# Shaping a minibinder for a thioredoxin-like protein

The target is a thioredoxin-like fold domain-containing protein from Candidatus Altarchaeales.

Target sequence: MVKLVLYTGTNCPKCPAAHGVVEEVANELGLVNGKDYVVKNIDDEEVMIEALQNQVASTPAIVINNEVAFIGDVPSKEELLKKLK

Starting binder: NLEEEIKRKVELMKSIVKAFQTEIKILSKKKDLSSVEKKIERLEELVEEFKNAKEKEKKKVVKKFLKVMKEVLEEKGFGAFEWVFKFAEKKLN

Here is the predicted structure of the unmutated complex.
Amino acid sequence: MVKLVLYTGTNCPKCPAAHGVVEEVANELGLVNGKDYVVKNIDDEEVMIEALQNQVASTPAIVINNEVAFIGDVPSKEELLKKLK
Amino acid sequence: NLEEEIKRKVELMKSIVKAFQTEIKILSKKKDLSSVEKKIERLEELVEEFKNAKEKEKKKVVKKFLKVMKEVLEEKGFGAFEWVFKFAEKKLN
Repeated sequence: MVKLVLYTGTNCPKCPAAHGVVEEVANELGLVNGKDYVVKNIDDEEVMIEALQNQVASTPAIVINNEVAFIGDVPSKEELLKKLK
Repeated sequence: NLEEEIKRKVELMKSIVKAFQTEIKILSKKKDLSSVEKKIERLEELVEEFKNAKEKEKKKVVKKFLKVMKEVLEEKGFGAFEWVFKFAEKKLN
């Protein structure tokens, strides 16, 4: 049921901005954290393994419906909205 | 046991290669990453070399894999990467 996963890390300068874009889009579309999207931190080894299984080796990364949509950079609000339609 | 350990290492190596292939496909729409593409091809070859190597030689292949992996991670267009290298170094050695 979760459609979007944002992978972040502690030593990730672009991750706060990516998180902000995800939250802004989530507010606009009525997406619920923990239900429709989740934010995960690769500092946890279990999250790191999951990220690699989802073909993610860089942060920030946004995986939508099990497909990497954005990686290594912060999408615009408009770009993220397009991937969620 | 040893067979399961080797299988887990092969699966990790393949996951890393696939993740790099995915990222370069996305990033190459914006940048020329041909040198990185060649190194990822080398990583793919090293996975097969690891699978086929004698037990005594597998450690040498891992050393080669980690070296090329570090070169890929340090080269253009890959974001915060230290975590994946440290994880691979821990799990493959």

All structures and binding changes here come from a model's predictions, and none is measured.

## The helices and loop facing the target

Problem: In trial 1, what do F81A and F87L do? The binder's loop residue F81 has no steady target contact, while F87 in helix 4 rests against target E45, M48, I49 and L52.

Solution: The model finds binding more likely, and this design becomes the reference. A81 grazes target A57 and S58, L87 keeps E45 and M48, and binder S15 and I16 now reach L52. Less bulk may let helix 1 settle closer, though neither replacement is tested alone.

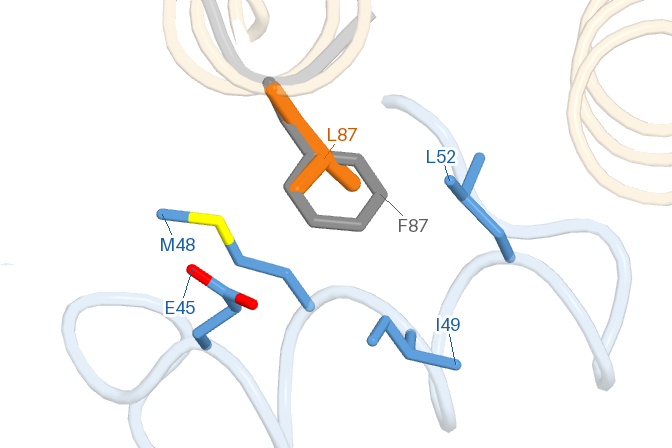
F87L beside target E45, M48, I49 and L52, with the old side chain gray, the new one orange and target residues blue. Here and below, any dashes link polar atoms that lie close in one sampled model; the discussion ignores those that don't recur across predictions.

Problem: Trial 2 makes S15A in helix 1, where serine touches target L52, and A80G in the loop, where alanine touches target C12. What follows?

Solution: Predicted binding is about the same, so the reference stays. A15 only brushes L52, while the G80 backbone hydrogen-bonds to target T59, perhaps an even trade.

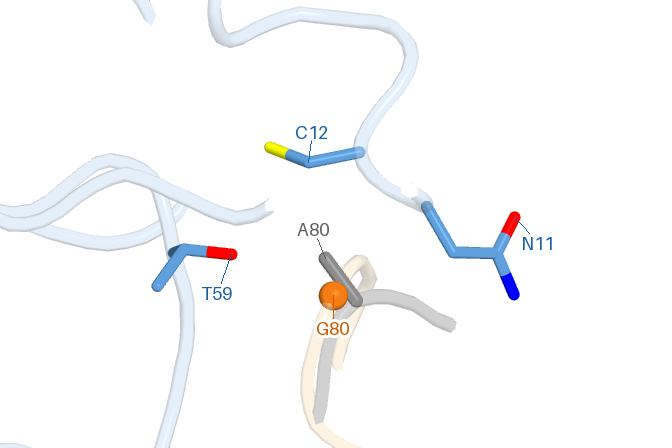
A80G near target N11, C12 and T59.

Problem: How does helix 1 respond to L12W and A19K in trial 3? L12 grazes target L52, and A19 sits against target Q55, V56 and A57.

Solution: By the model, the variant is far less likely to bind. It cannot be placed reliably on the target; lysine may be too long for the space alanine fills.

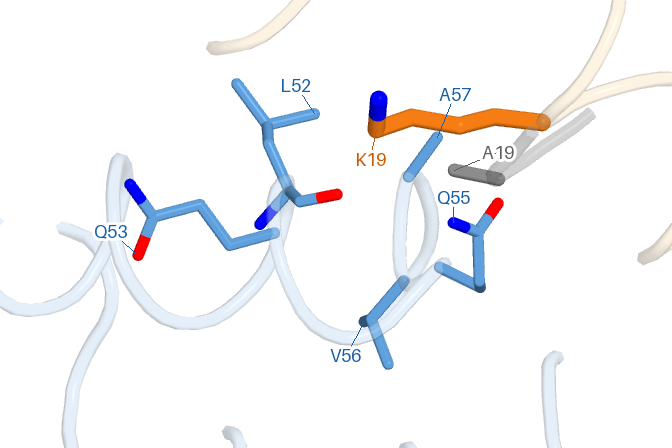
A19K with target L52, Q55, V56 and A57.

Problem: Loop residues F78 and A81 both skim target S58, and A81 also skims A57. What happens with F78E and A81D in trial 4?

Solution: This design is more likely to bind, by the model, and becomes the reference. E78 forms a salt bridge with target K14, and D81 hydrogen-bonds to the backbone and side chain of target T59. Binder K76 gains a hydrogen bond to S58, while binder V84 leaves A57. Acidic groups plausibly suit this patch of amine, amide and hydroxyl donors, though their separate effects are unknown.

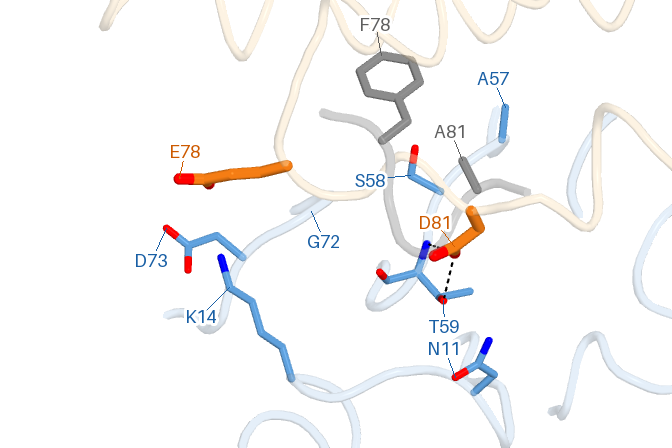
F78E and A81D among target K14, A57, S58 and T59.

Problem: What comes of K18R and S35K in trial 5? K18 in helix 1 leans on target Q55, and S35 in helix 2 has no steady target partner.

Solution: The modelled chance of binding hardly moves, and the reference stands. R18 grazes Q55 and K35 finds no partner. The E78 salt bridge and D81's bond to the T59 backbone drop out, suggesting that neither is indispensable.

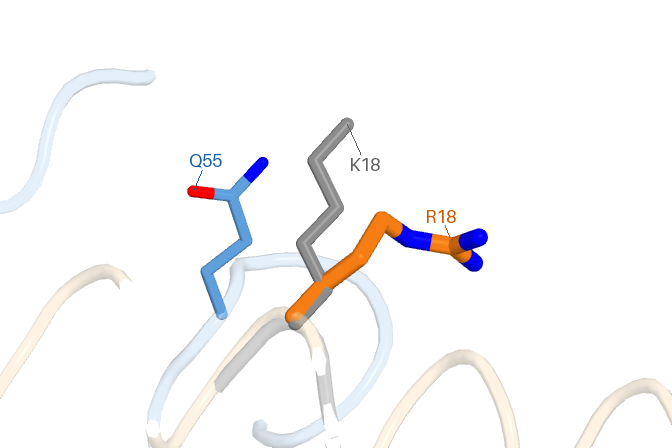
K18R next to target Q55.

## Around target M48, L52 and Q55

Problem: In helix 4, W83 covers target I42, M48 and A57, and V84 meets target L52. How does trial 6 fare with W83L and V84Y?

Solution: Binding becomes far less likely in the model. L83 trades A57 for target D43, while Y84 spreads over I42, M48, L52 and A57 and hydrogen-bonds to the target V56 backbone. Despite gains elsewhere, binder D81 loses T59 and A19 loses V56. Moving the large ring along the helix may unseat these neighbors.

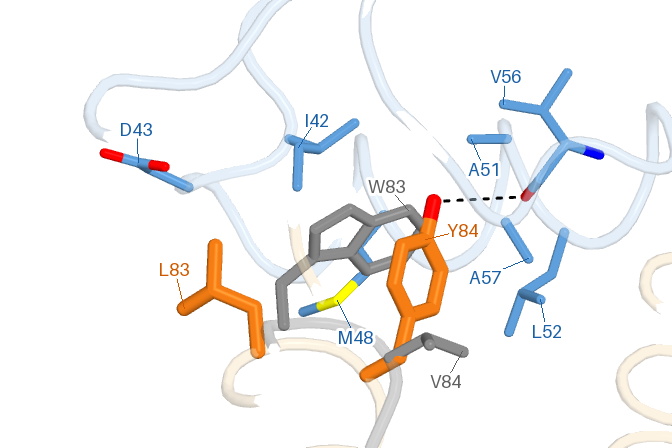
W83L and V84Y against target I42, M48, L52, V56 and A57.

Problem: Trial 7 brings L12R and A19L. With L12 brushing target L52 and A19 lying against target Q55, V56 and A57, what is the effect?

Solution: The model rates this variant far less likely to bind and gives no dependable complex. Leucine is nonpolar like alanine, so size may be the trouble, although R12 could contribute.

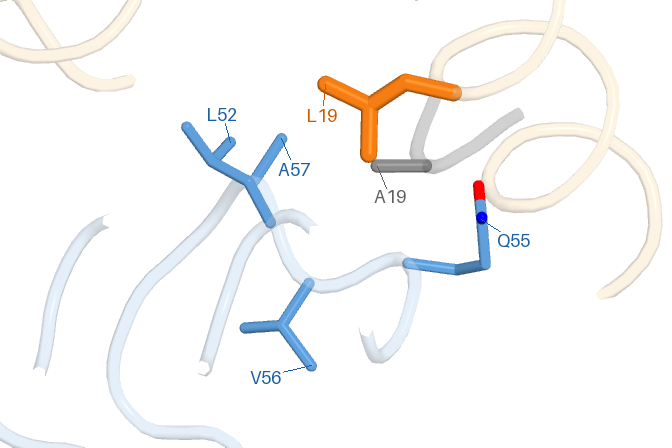
A19L facing target L52, Q55, V56 and A57.

## Outlying positions and the interface edge

Problem: Neither K7 in helix 1 nor S35 in helix 2 steadily touches the target. What do K7E and S35K do in trial 8?

Solution: The design is predicted to be about as likely to bind, and is not kept. Both new residues remain out of contact, which probably explains the tolerance. Binder D81 loses its bond to the target T59 side chain without evident cost.

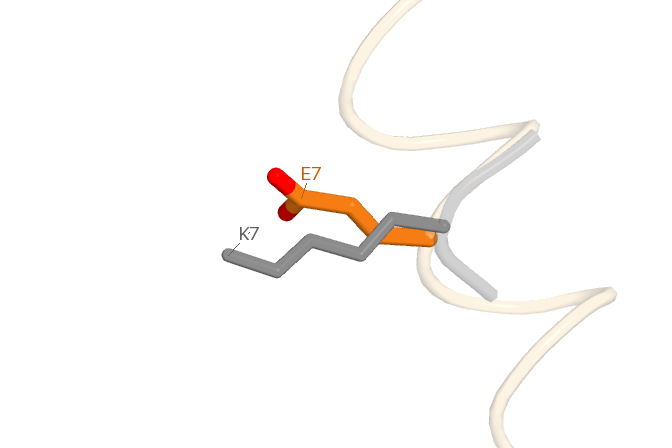
K7E, with no target residue close enough to draw.

Problem: What about K18R with E57D in trial 9? K18 touches target Q55, while binder E57 in helix 3 makes no steady target contact.

Solution: The model sees little difference, leaving the reference in place. R18 only skims Q55, and a new salt bridge from binder K30 to target D73 brings no apparent benefit.

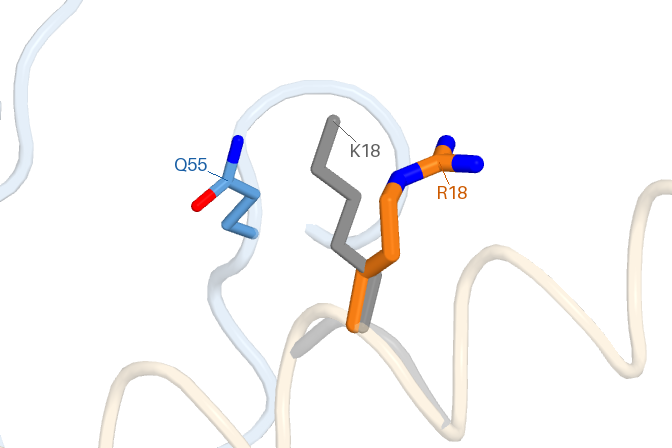
K18R alongside target Q55.

## Along target Q55 to T59

Problem: Binder E78 pairs with target K14, and V84 touches target L52. How do E78N and V84Y perform in trial 10?

Solution: They make binding less likely, by the model. N78 rests on target S58 without the salt bridge, and Y84 reaches target M48, L52, A57 and the V56 backbone. As in trial 6, D81 loses T59, hinting that tyrosine at 84 disturbs the loop.

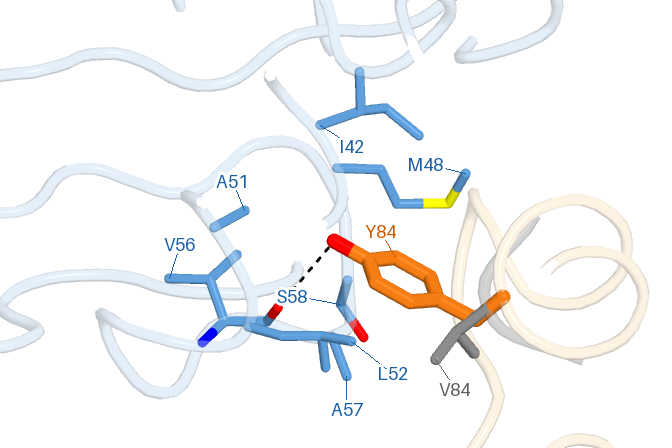
V84Y near target M48, L52, V56 and A57.

Problem: Trial 11 combines F20K and D81L. F20 in helix 1 lies on target A57, and D81 hydrogen-bonds to target T59. What results?

Solution: The predicted likelihood of binding falls sharply. K20 still touches A57, but L81 meets target S58 without the T59 bonds. Binder K76 loses S58, and V84 loses L52. Leucine's side chain cannot hydrogen-bond, and burying lysine may add a cost.

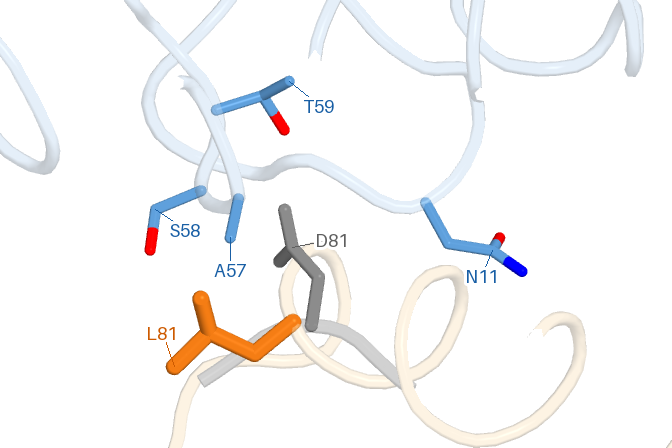
D81L beside target N11, A57, S58 and T59.

Problem: What do A19F and T22Y bring in trial 12? A19 meets target Q55, V56 and A57; T22, a turn along helix 1, hydrogen-bonds to Q55 and touches target V68.

Solution: This pair is far less likely to bind, according to the model. No trustworthy arrangement emerges, possibly because the rings crowd a closely fitting helix face.

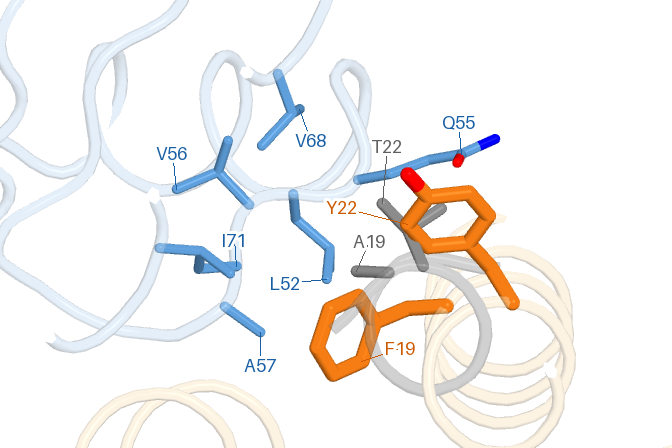
A19F and T22Y with target Q55, V56, A57 and V68.

Problem: Binder K18 and A19 share target Q55, with A19 also touching V56 and A57. Where do K18L and A19L lead in trial 13?

Solution: Modelled binding is far less likely, and the binder's placement is uncertain. Every enlargement of A19 has ended this way, which points to limited room, though each comes with another replacement.

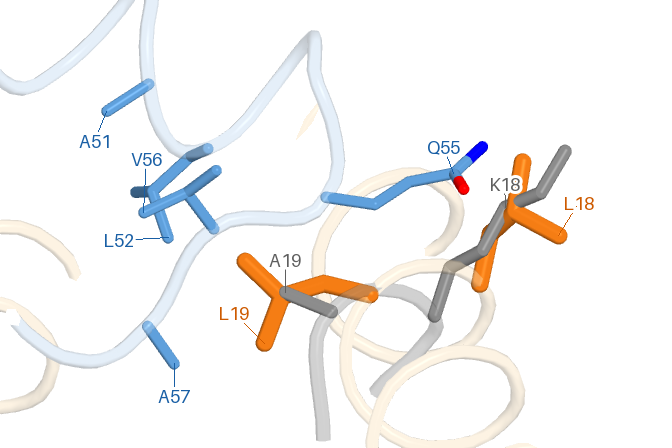
K18L and A19L near target L52, Q55, V56 and A57.

## Across target E45 to L52

Problem: How does trial 14 turn out with L12V and L87I? L12 skims target L52, and L87 sits on target E45 and M48.

Solution: The model judges the design less likely to bind. V12 has no steady contact, I87 keeps the same partners, and binder V84 loses L52. Branching near the backbone may shift the helices, but the contacts give no clear explanation.

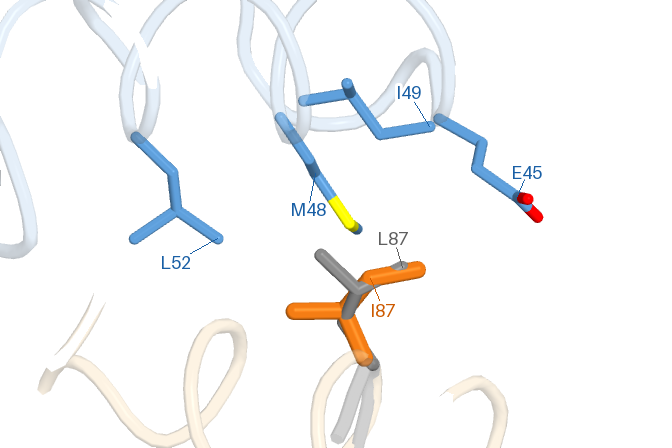
L87I facing target E45, M48, I49 and L52.

Problem: Trial 15 restores starting residues through E78F and L87F. E78 pairs with target K14, and L87 touches target E45 and M48. What changes?

Solution: Binding is predicted to be less likely. F78 has no steady partner. F87 regains target I49 and L52, but binder S15 and I16 lose L52, and K76 loses S58. As trial 1 suggests, the ring may compete with helix 1 for L52.

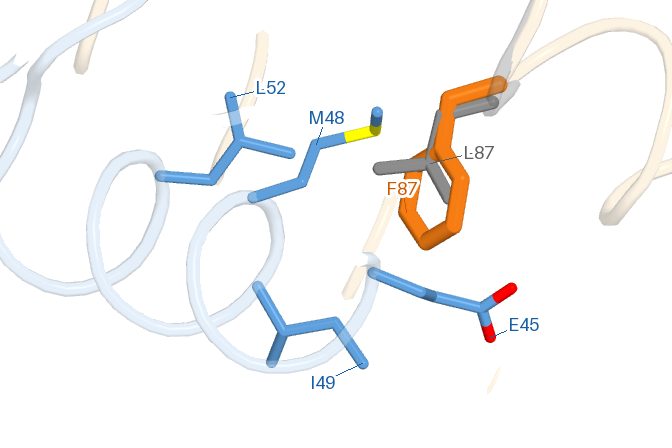
L87F beside target E45, M48, I49 and L52.

Problem: With D81 hydrogen-bonded to target T59 and V84 against target L52, what do D81I and V84K do in trial 16?

Solution: They leave the design far less likely to bind in the model, with no reliable complex to inspect. A nonpolar group facing polar T59 and a charge facing nonpolar L52 are both plausible mismatches.

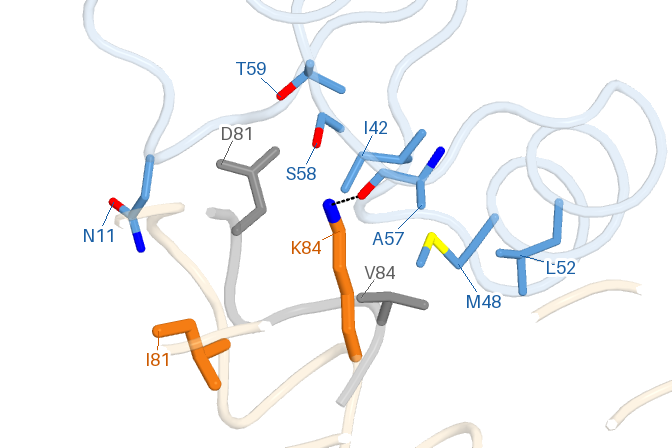
D81I and V84K among target M48, L52, S58 and T59.

## The whole interface

The best design comes from trial 4. It carries F78E, F81D (by way of alanine) and F87L, has a confidently predicted interface, and is far more likely to bind than the start, by the model.

Final binder: NLEEEIKRKVELMKSIVKAFQTEIKILSKKKDLSSVEKKIERLEELVEEFKNAKEKEKKKVVKKFLKVMKEVLEEKGEGADEWVFKLAEKKLN

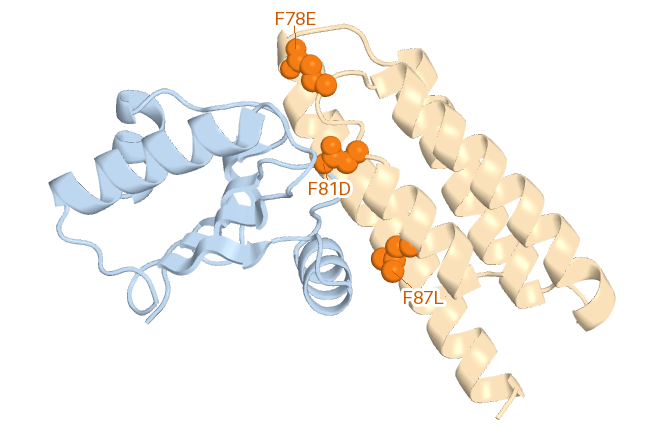
The final complex, with the target pale blue, the binder pale orange and side chains that differ from the start as orange spheres.

The predictions favor a close-fitting helix 1, with small A19 against target Q55 to A57. Around it, polar T22 and E23 hydrogen-bond to target Q55 and S58, while nonpolar I16, F20 and I26 cover target L52, A57, V68 and I71. In the loop, they favor acidic E78 and D81 facing target K14 and T59. Helix 4 does best with aromatic W83 and the smaller, nonpolar V84 and L87 over the target's M48 and L52 patch, while K90 and K91, never varied, pair with target E45.

Because replacements come in pairs, lessons about single positions remain inferences. The predictions argue against enlarging position 19, putting a bulky nonpolar residue at 81, removing the acid at 78, placing tyrosine or lysine at 84, or using phenylalanine or isoleucine at 87.